User: The target is a PemK-like, MazF-like toxin of a type II toxin-antitoxin system from Acetobacteraceae.

Target sequence: MRAVFEPGTVLHYPYLWHWQDAQGETEGRKDRPVAVAVLFVGRDGQDYVLLLPLTTQKPAEGRQAIEIPATEKPRAALDQNRSQWLMLDEYNLDPVKGSYYLRQSAVTGQFSKAFMQTVLEQFRSLFPQARRVARHP

Starting nanobody, numbered sequentially along the chain: EVQLVESGGGLVQPGGSLRLSCAASGFTFSKYSMSWVRQAPGKGLEWVATISSKGGTTDYVDSVKGRFTISRDNAKKSLYLQMNSLRAEDTAVYYCAKLFSSPDMLESRGQGTLVTVSS

The two are predicted to dock like this:
């Protein structure tokens, strides 16, 4: 259902990093928090999500990320005592219906609309260069 | 909140013309490529036409080339579809669509306006 996975939804997901995909891996190594950045309808008429990973590891130089504001952490059920970043330079793409990995029961919270507006403004400018990992055949 | 409101649909005879309009609000209209998509009864969504954010590039599904013209007015935050030489197979609900980046990434659409082409 589109309403469950609206932009800003935070959920646990077996995210597949671009470097893992490039080496032929098809399963994420562990579940991690991700945020739904974009919910859209493809030309095939199916709903898809673009998922951005959260990390507690400070991003390396050259990587594009937004540090998650402390005020957003309770909304997203994130550890308030740790710095966390939302990566903007890669994403997983997954269909909403029929996904092996995307689960409604894994939803943990929701970022505010204001924060997501900031995120999406930056992500949209970076999107042409962002590394895509498709989680469907 | 993104809002897209289509209008201009109706009943028309084959060979007739209609002009669809879409009023956009809740986003910076001039920054987004826009599409018209349609859904015939019992069918899936079909992409019809796309126009770039500044209006300089347009593209159409083959079945409407030469008959339909997409246009936009960024000052009025409006999208248009001029439909000429209408055929029965053009019968559908037509939707104005905001794209994230490309025609494959339909982010939002309105409630649609019904176009019926019938004798």
């Amino acid at each position: 259902m589109r309403a469950v996975f609206e932009p800003g939804t935070v959920l646990h997901y077996p995210y597949l990093w671009h470097w893992q995909d490039a080496q032929g891996e098809t399963e994420g190594r562990k579940d991690r928090p991700v945020a739904v950045a974009v919910l859209f309808v493809g030309r095939d008429g199916q709903d898809y999500v673009l998922l951005l990973p959260l990390t507690t590891q400070k991003p390396a130089e050259g990587r594009q990320a937004i540090e998650i504001p402390a005020t957003e952490k309770p909304r997203a059920a994130l550890d308030q005592n740790r710095s966390q970043w939302l990566m903007l330079d890669e994403y997983n793409l997954d269909p909403v219906k029929g996904s092996y990995y995307l689960r409604q029961s894994a939803v943990t919270g929701q970022f505010s609309k204001a924060f997501m507006q900031t995120v999406l403004e930056q992500f949209r400018s970076l999107f042409p260069q962002a590394r895509r990992v498709a989680r469907h055949p | 909140e993104v809002q897209l409101v289509e209008s201009g649909g109706g009943l028309v005879q084959p060979g007739g013309s209609l002009r669809l309009s879409c009023a956009a609000s809740g986003f910076t209209f001039s920054k987004y490529s826009m599409s018209w998509v349609r859904q015939a009864p019992g069918k899936g969504l079909e992409w019809v036409a796309t126009i770039s954010s500044k209006g300089g590039t347009t593209d159409y599904v083959d079945s409407v080339k030469g008959r339909f013209t997409i246009s936009r007015d960024n000052a009025k935050k409006s999208l248009y579809l001029q439909m000429n030489s209408l055929r029965a197979e053009d019968t559908a609900v037509y939707y104005c669509a905001k794209l994230f980046s490309s025609p494959d990434m339909l982010e939002s659409r309105g409630q649609g306006t019904l176009v019926t082409v019938s004798s």

Model: Every structure and effect here comes from a computed model of the interface, not from measurement.

User: What does the first step, P103->I in the binder's CDR3, do?

Model: It is predicted to be neutral, so P103 stays. Proline grazes the target's R43, while isoleucine grazes its V41 instead, and the binder's E107 settles against target V38. These small shifts bring no net gain.

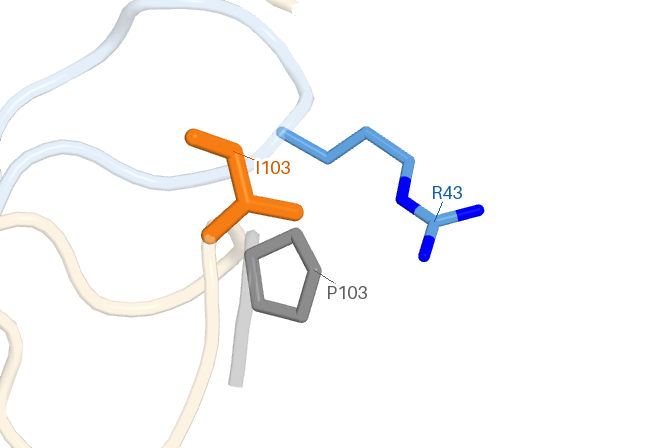
P103->I near target R43, with the old side chain gray, the new one orange and the target blue. The close-ups each come from a single predicted structure, whose polar contacts are dashed; the text counts only contacts that most of the models share.

User: And S101->A, also in CDR3?

Model: Predicted affinity rises, and this design becomes the current lead. Both side chains rest against F127 in a target helix. Shedding the polar hydroxyl probably makes a better match for that aromatic ring.

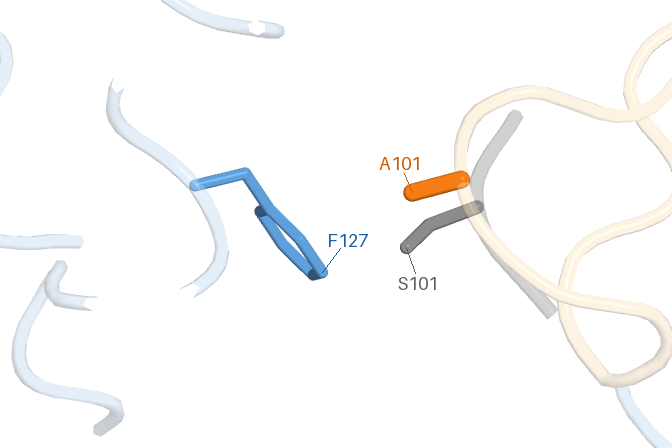
S101->A beside target F127.

User: What about K31->S/K54->S/T57->S/S102->T, across all three CDRs?

Model: The set is predicted to be harmless, but offers no advantage and is not kept. Binder position 31 hydrogen-bonds to the target's helical R124 through its backbone, which serine does too. The other three positions make no lasting target contact before or after.

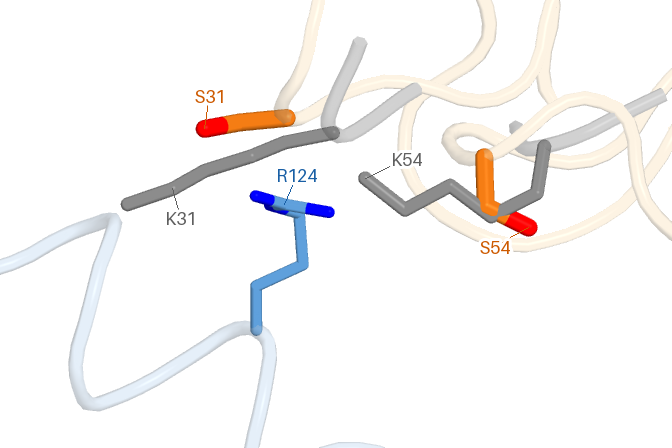
K31->S and K54->S, with target R124.

User: How does K31->Y/F100->L/D104->G/E107->M, in CDR1 and CDR3, fare?

Model: It is expected to hurt badly and is dropped. In the current lead, K31 bonds to target R124, F100 nestles among target V38, F123, R124 and F127, D104 forms a salt bridge with target R43, and E107 skims a target strand. The variant cannot be placed reliably, so its contacts are unknown and no single swap takes the blame.

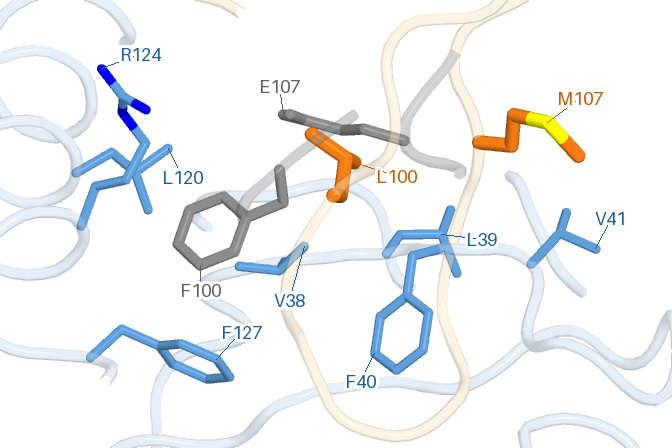
F100->L and E107->M overlaid on the earlier pose, with target residues including V38, F40, R124 and F127.

User: What happens with P103->N/D104->P/L106->Y/E107->R, all in CDR3?

Model: The predicted effect is strongly negative, so the current lead stands. The set removes the acid that pairs with target R43 and replaces L106, which lies against target V41 and shares a backbone hydrogen bond with it. Moving a proline could also reshape the loop, but no dependable binding geometry emerges, and the causes cannot be separated.

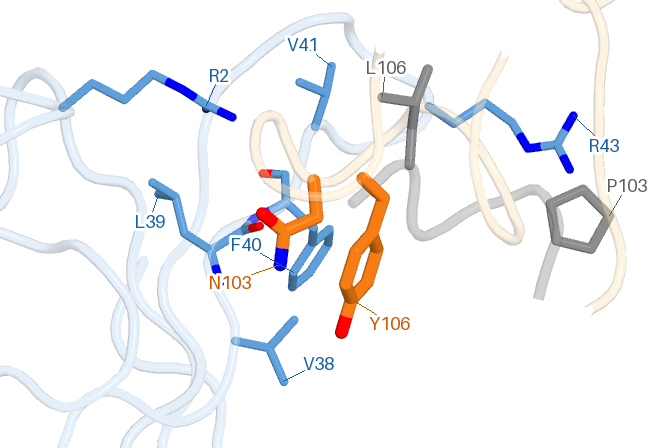
L106->Y and P103->N overlaid on the earlier pose, with target residues including F40, V41 and R43.

User: And L106->F alone?

Model: Predicted affinity falls, and leucine stays. Phenylalanine keeps both the backbone hydrogen bond and the packing with target V41, so the contacts do not explain the loss. A rigid ring may simply fit less well beside this strand.

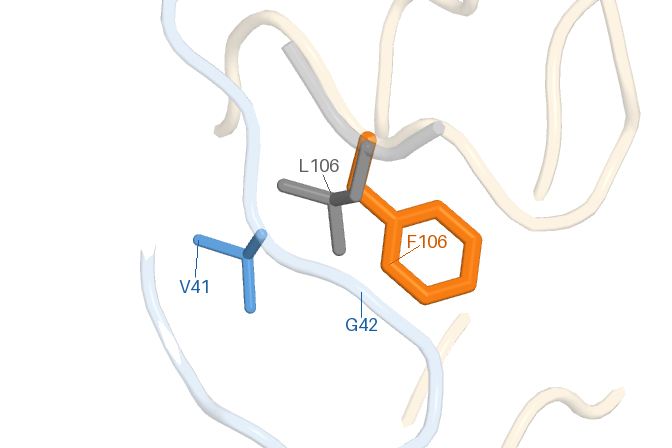
L106->F beside target V41 and G42.

User: What does the neighboring swap, E107->I, do?

Model: It is predicted to be beneficial and joins the current lead. Glutamate only brushes the target's V38, L39 and F40, whereas isoleucine sits against F40. A branched hydrocarbon likely suits this nonpolar stretch of strand better than a charge that prefers water.

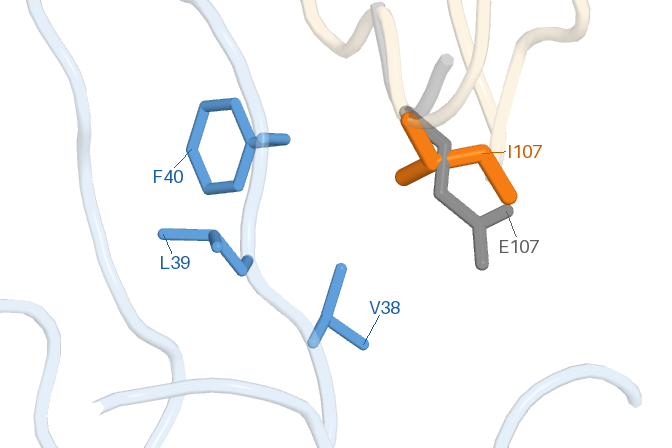
E107->I beside target V38, L39 and F40.

User: How about F100->G in CDR3?

Model: Predicted affinity falls sharply, and the swap is discarded. The binder's F100 contacts V38 on the target's strand and F123, R124 and F127 on its helix, and its backbone hydrogen-bonds to R124. Glycine has no side chain to fill that space, which may be why the variant finds no convincing placement.

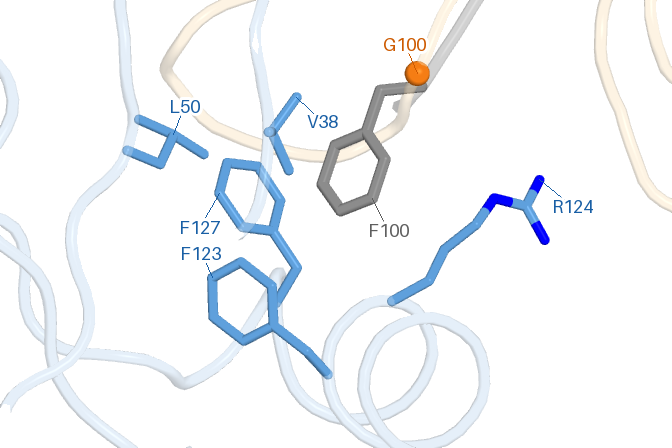
F100->G overlaid on the earlier pose, with target V38, L50, F123, R124 and F127.

User: What does K31->S in CDR1 do by itself?

Model: Predicted affinity holds steady, so the current lead keeps lysine. The hydrogen bond to target R124 survives, as expected for a bond made by the main chain.

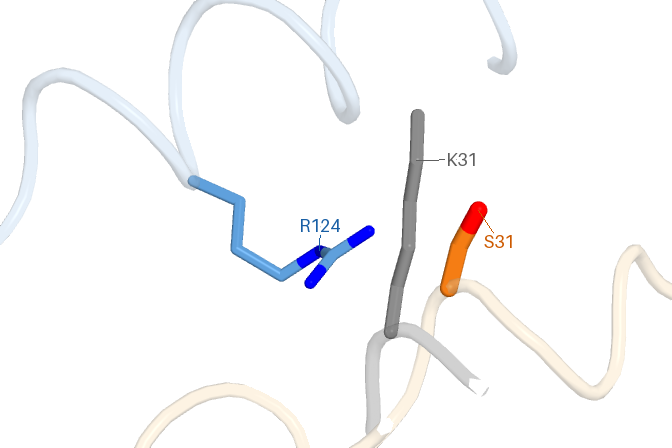
K31->S beside target R124.

User: And K54->S by itself, in CDR2?

Model: This step is predicted to be neutral and is not carried forward. Neither residue engages the target consistently, so there seems to be little to gain or lose by removing the charge.

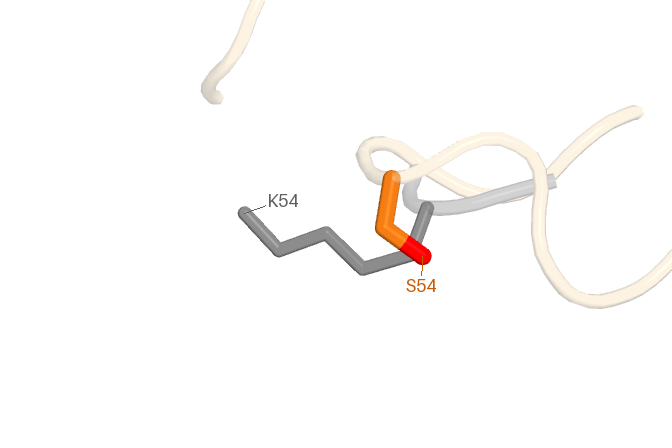
K54->S, with no target residue near enough to draw.

User: What comes of Y32->N in CDR1?

Model: It is predicted to be highly deleterious, so Y32 remains. Tyrosine lies against target R124, while the shorter asparagine hardly reaches it. Aromatic rings offer arginine a broad surface, and losing that surface probably accounts for the drop.

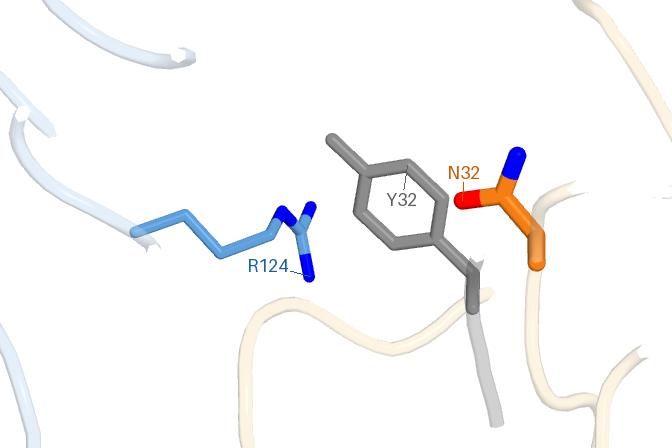
Y32->N beside target R124.

User: Back in CDR3, what about A101->G?

Model: This swap is expected to hurt, and alanine is retained. Its methyl group presses on target F127, while glycine makes only glancing contact. Together with the serine result, this suggests that a small nonpolar group fits best, though glycine may also loosen the loop.

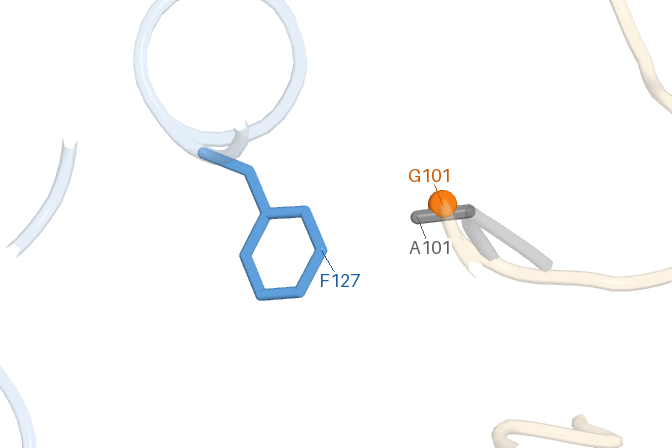
A101->G beside target F127.

User: How does F100->M fare?

Model: It is predicted to be very harmful and is rejected. Phenylalanine spans target V38, F123, R124 and F127, but the methionine variant has no trustworthy pose to compare. Since methionine is also hydrophobic, the pocket appears to need the ring's shape and bulk as well.

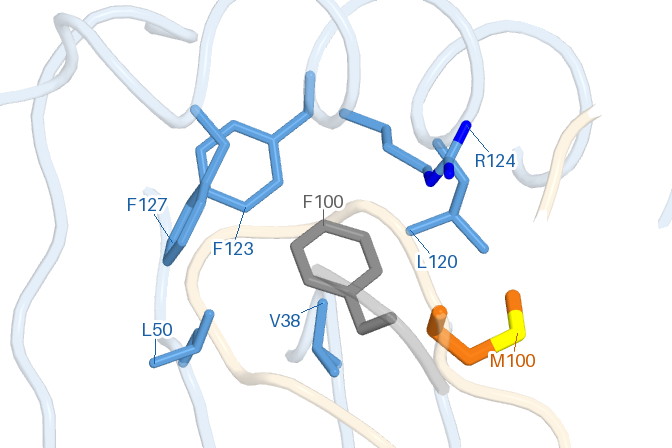
F100->M overlaid on the earlier pose, with target residues including V38, F123, R124 and F127.

User: What about K31->S/S33->Y/S53->G/S102->T, across the three CDRs?

Model: The predicted effect is positive, and all four swaps enter the current lead. S31 keeps the backbone bond to target R124, T102 now lightly touches target F127, and the binder's framework W47 gains contact with target G42. Positions 33 and 53 have no persistent target contact in either design.

K31->S and S102->T appeared in an earlier neutral set, which hints that S33->Y or S53->G acts indirectly, perhaps through loop shape. Neither is tried alone, so the credit belongs to the group.

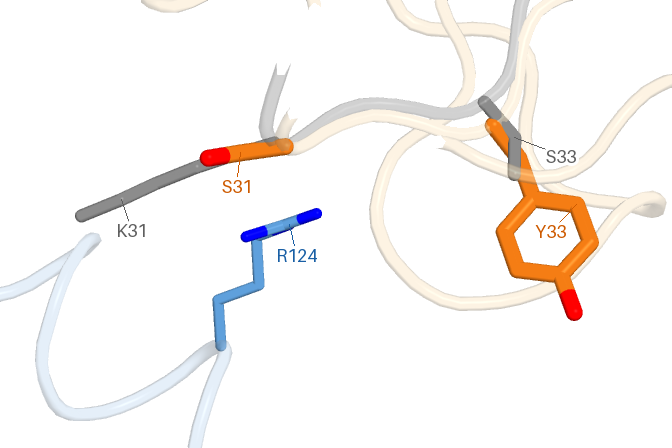
K31->S and S33->Y, with target R124.

User: And L106->M in CDR3?

Model: It is predicted to be harmless, with no gain to displace leucine. Methionine preserves the backbone bond and the packing with target V41. Its flexible chain may adapt to the strand more easily than phenylalanine's ring.

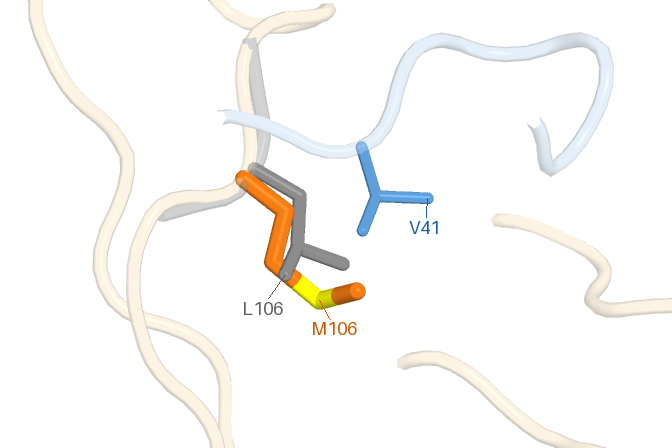
L106->M beside target V41.

User: What does S31->D do in CDR1?

Model: Predicted affinity is essentially unchanged, and serine stays. Aspartate makes the same backbone bond to target R124 without adding a salt bridge. Positive, neutral and negative side chains thus all appear acceptable here.

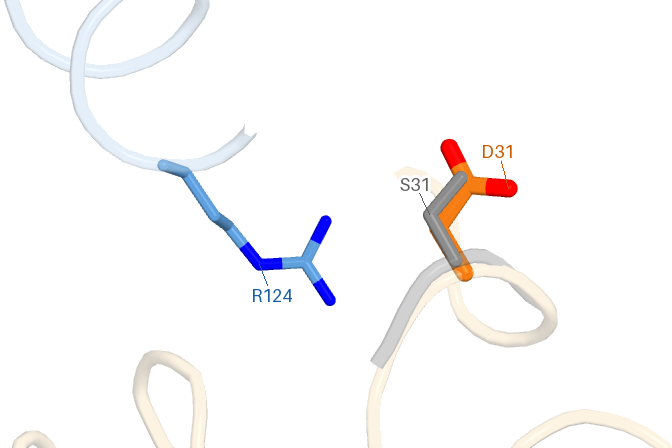
S31->D beside target R124.

User: And Y32->W next to it?

Model: The predicted effect is negative, so tyrosine is kept. Tryptophan still lies against target R124 and also reaches target L120. The binder's F100 gains contact with target L50 and L120, while its M105 loses contact with L50. The larger ring may shift the packing unfavorably despite the added contacts.

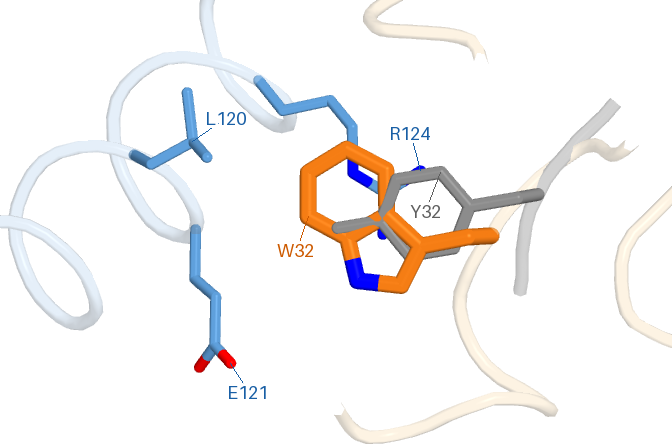
Y32->W beside target L120, E121 and R124.

User: Which design is best overall, and what does this target want from a binder?

Model: The best carries K31->S/S33->Y/S53->G/S101->A/S102->T/E107->I. Its predicted affinity is far above that of the starting design, and its interface is modelled with confidence.

Final sequence: EVQLVESGGGLVQPGGSLRLSCAASGFTFSSYYMSWVRQAPGKGLEWVATISGKGGTTDYVDSVKGRFTISRDNAKKSLYLQMNSLRAEDTAVYYCAKLFATPDMLISRGQGTLVTVSS

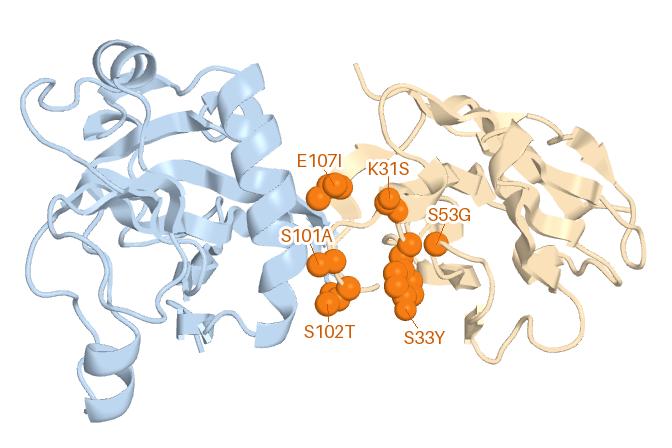
The final complex, with the target pale blue, the binder pale orange and side chains that differ from the start as orange spheres.

The predictions favor a largely hydrophobic CDR3 spanning the target's helix and strand. On the helix side, they favor phenylalanine at binder position 100, alanine at 101 against target F127, and tyrosine at CDR1 position 32 against target R124. Binder position 31 bonds through its backbone and tolerates varied side chains.

Along the strand, they favor leucine or methionine at 106, backbone-paired with target V41, and isoleucine at 107 against target F40. The binder's M105 covers target F40, L50 and F127, while its D104 and W47 meet target R43, though none of these three is varied alone. The binder's S31, Y33, G53 and T102 are favored as a set.

The predictions argue against replacing the binder's F100, putting asparagine or tryptophan at 32, trimming 101 to glycine, or placing an aromatic ring at 106.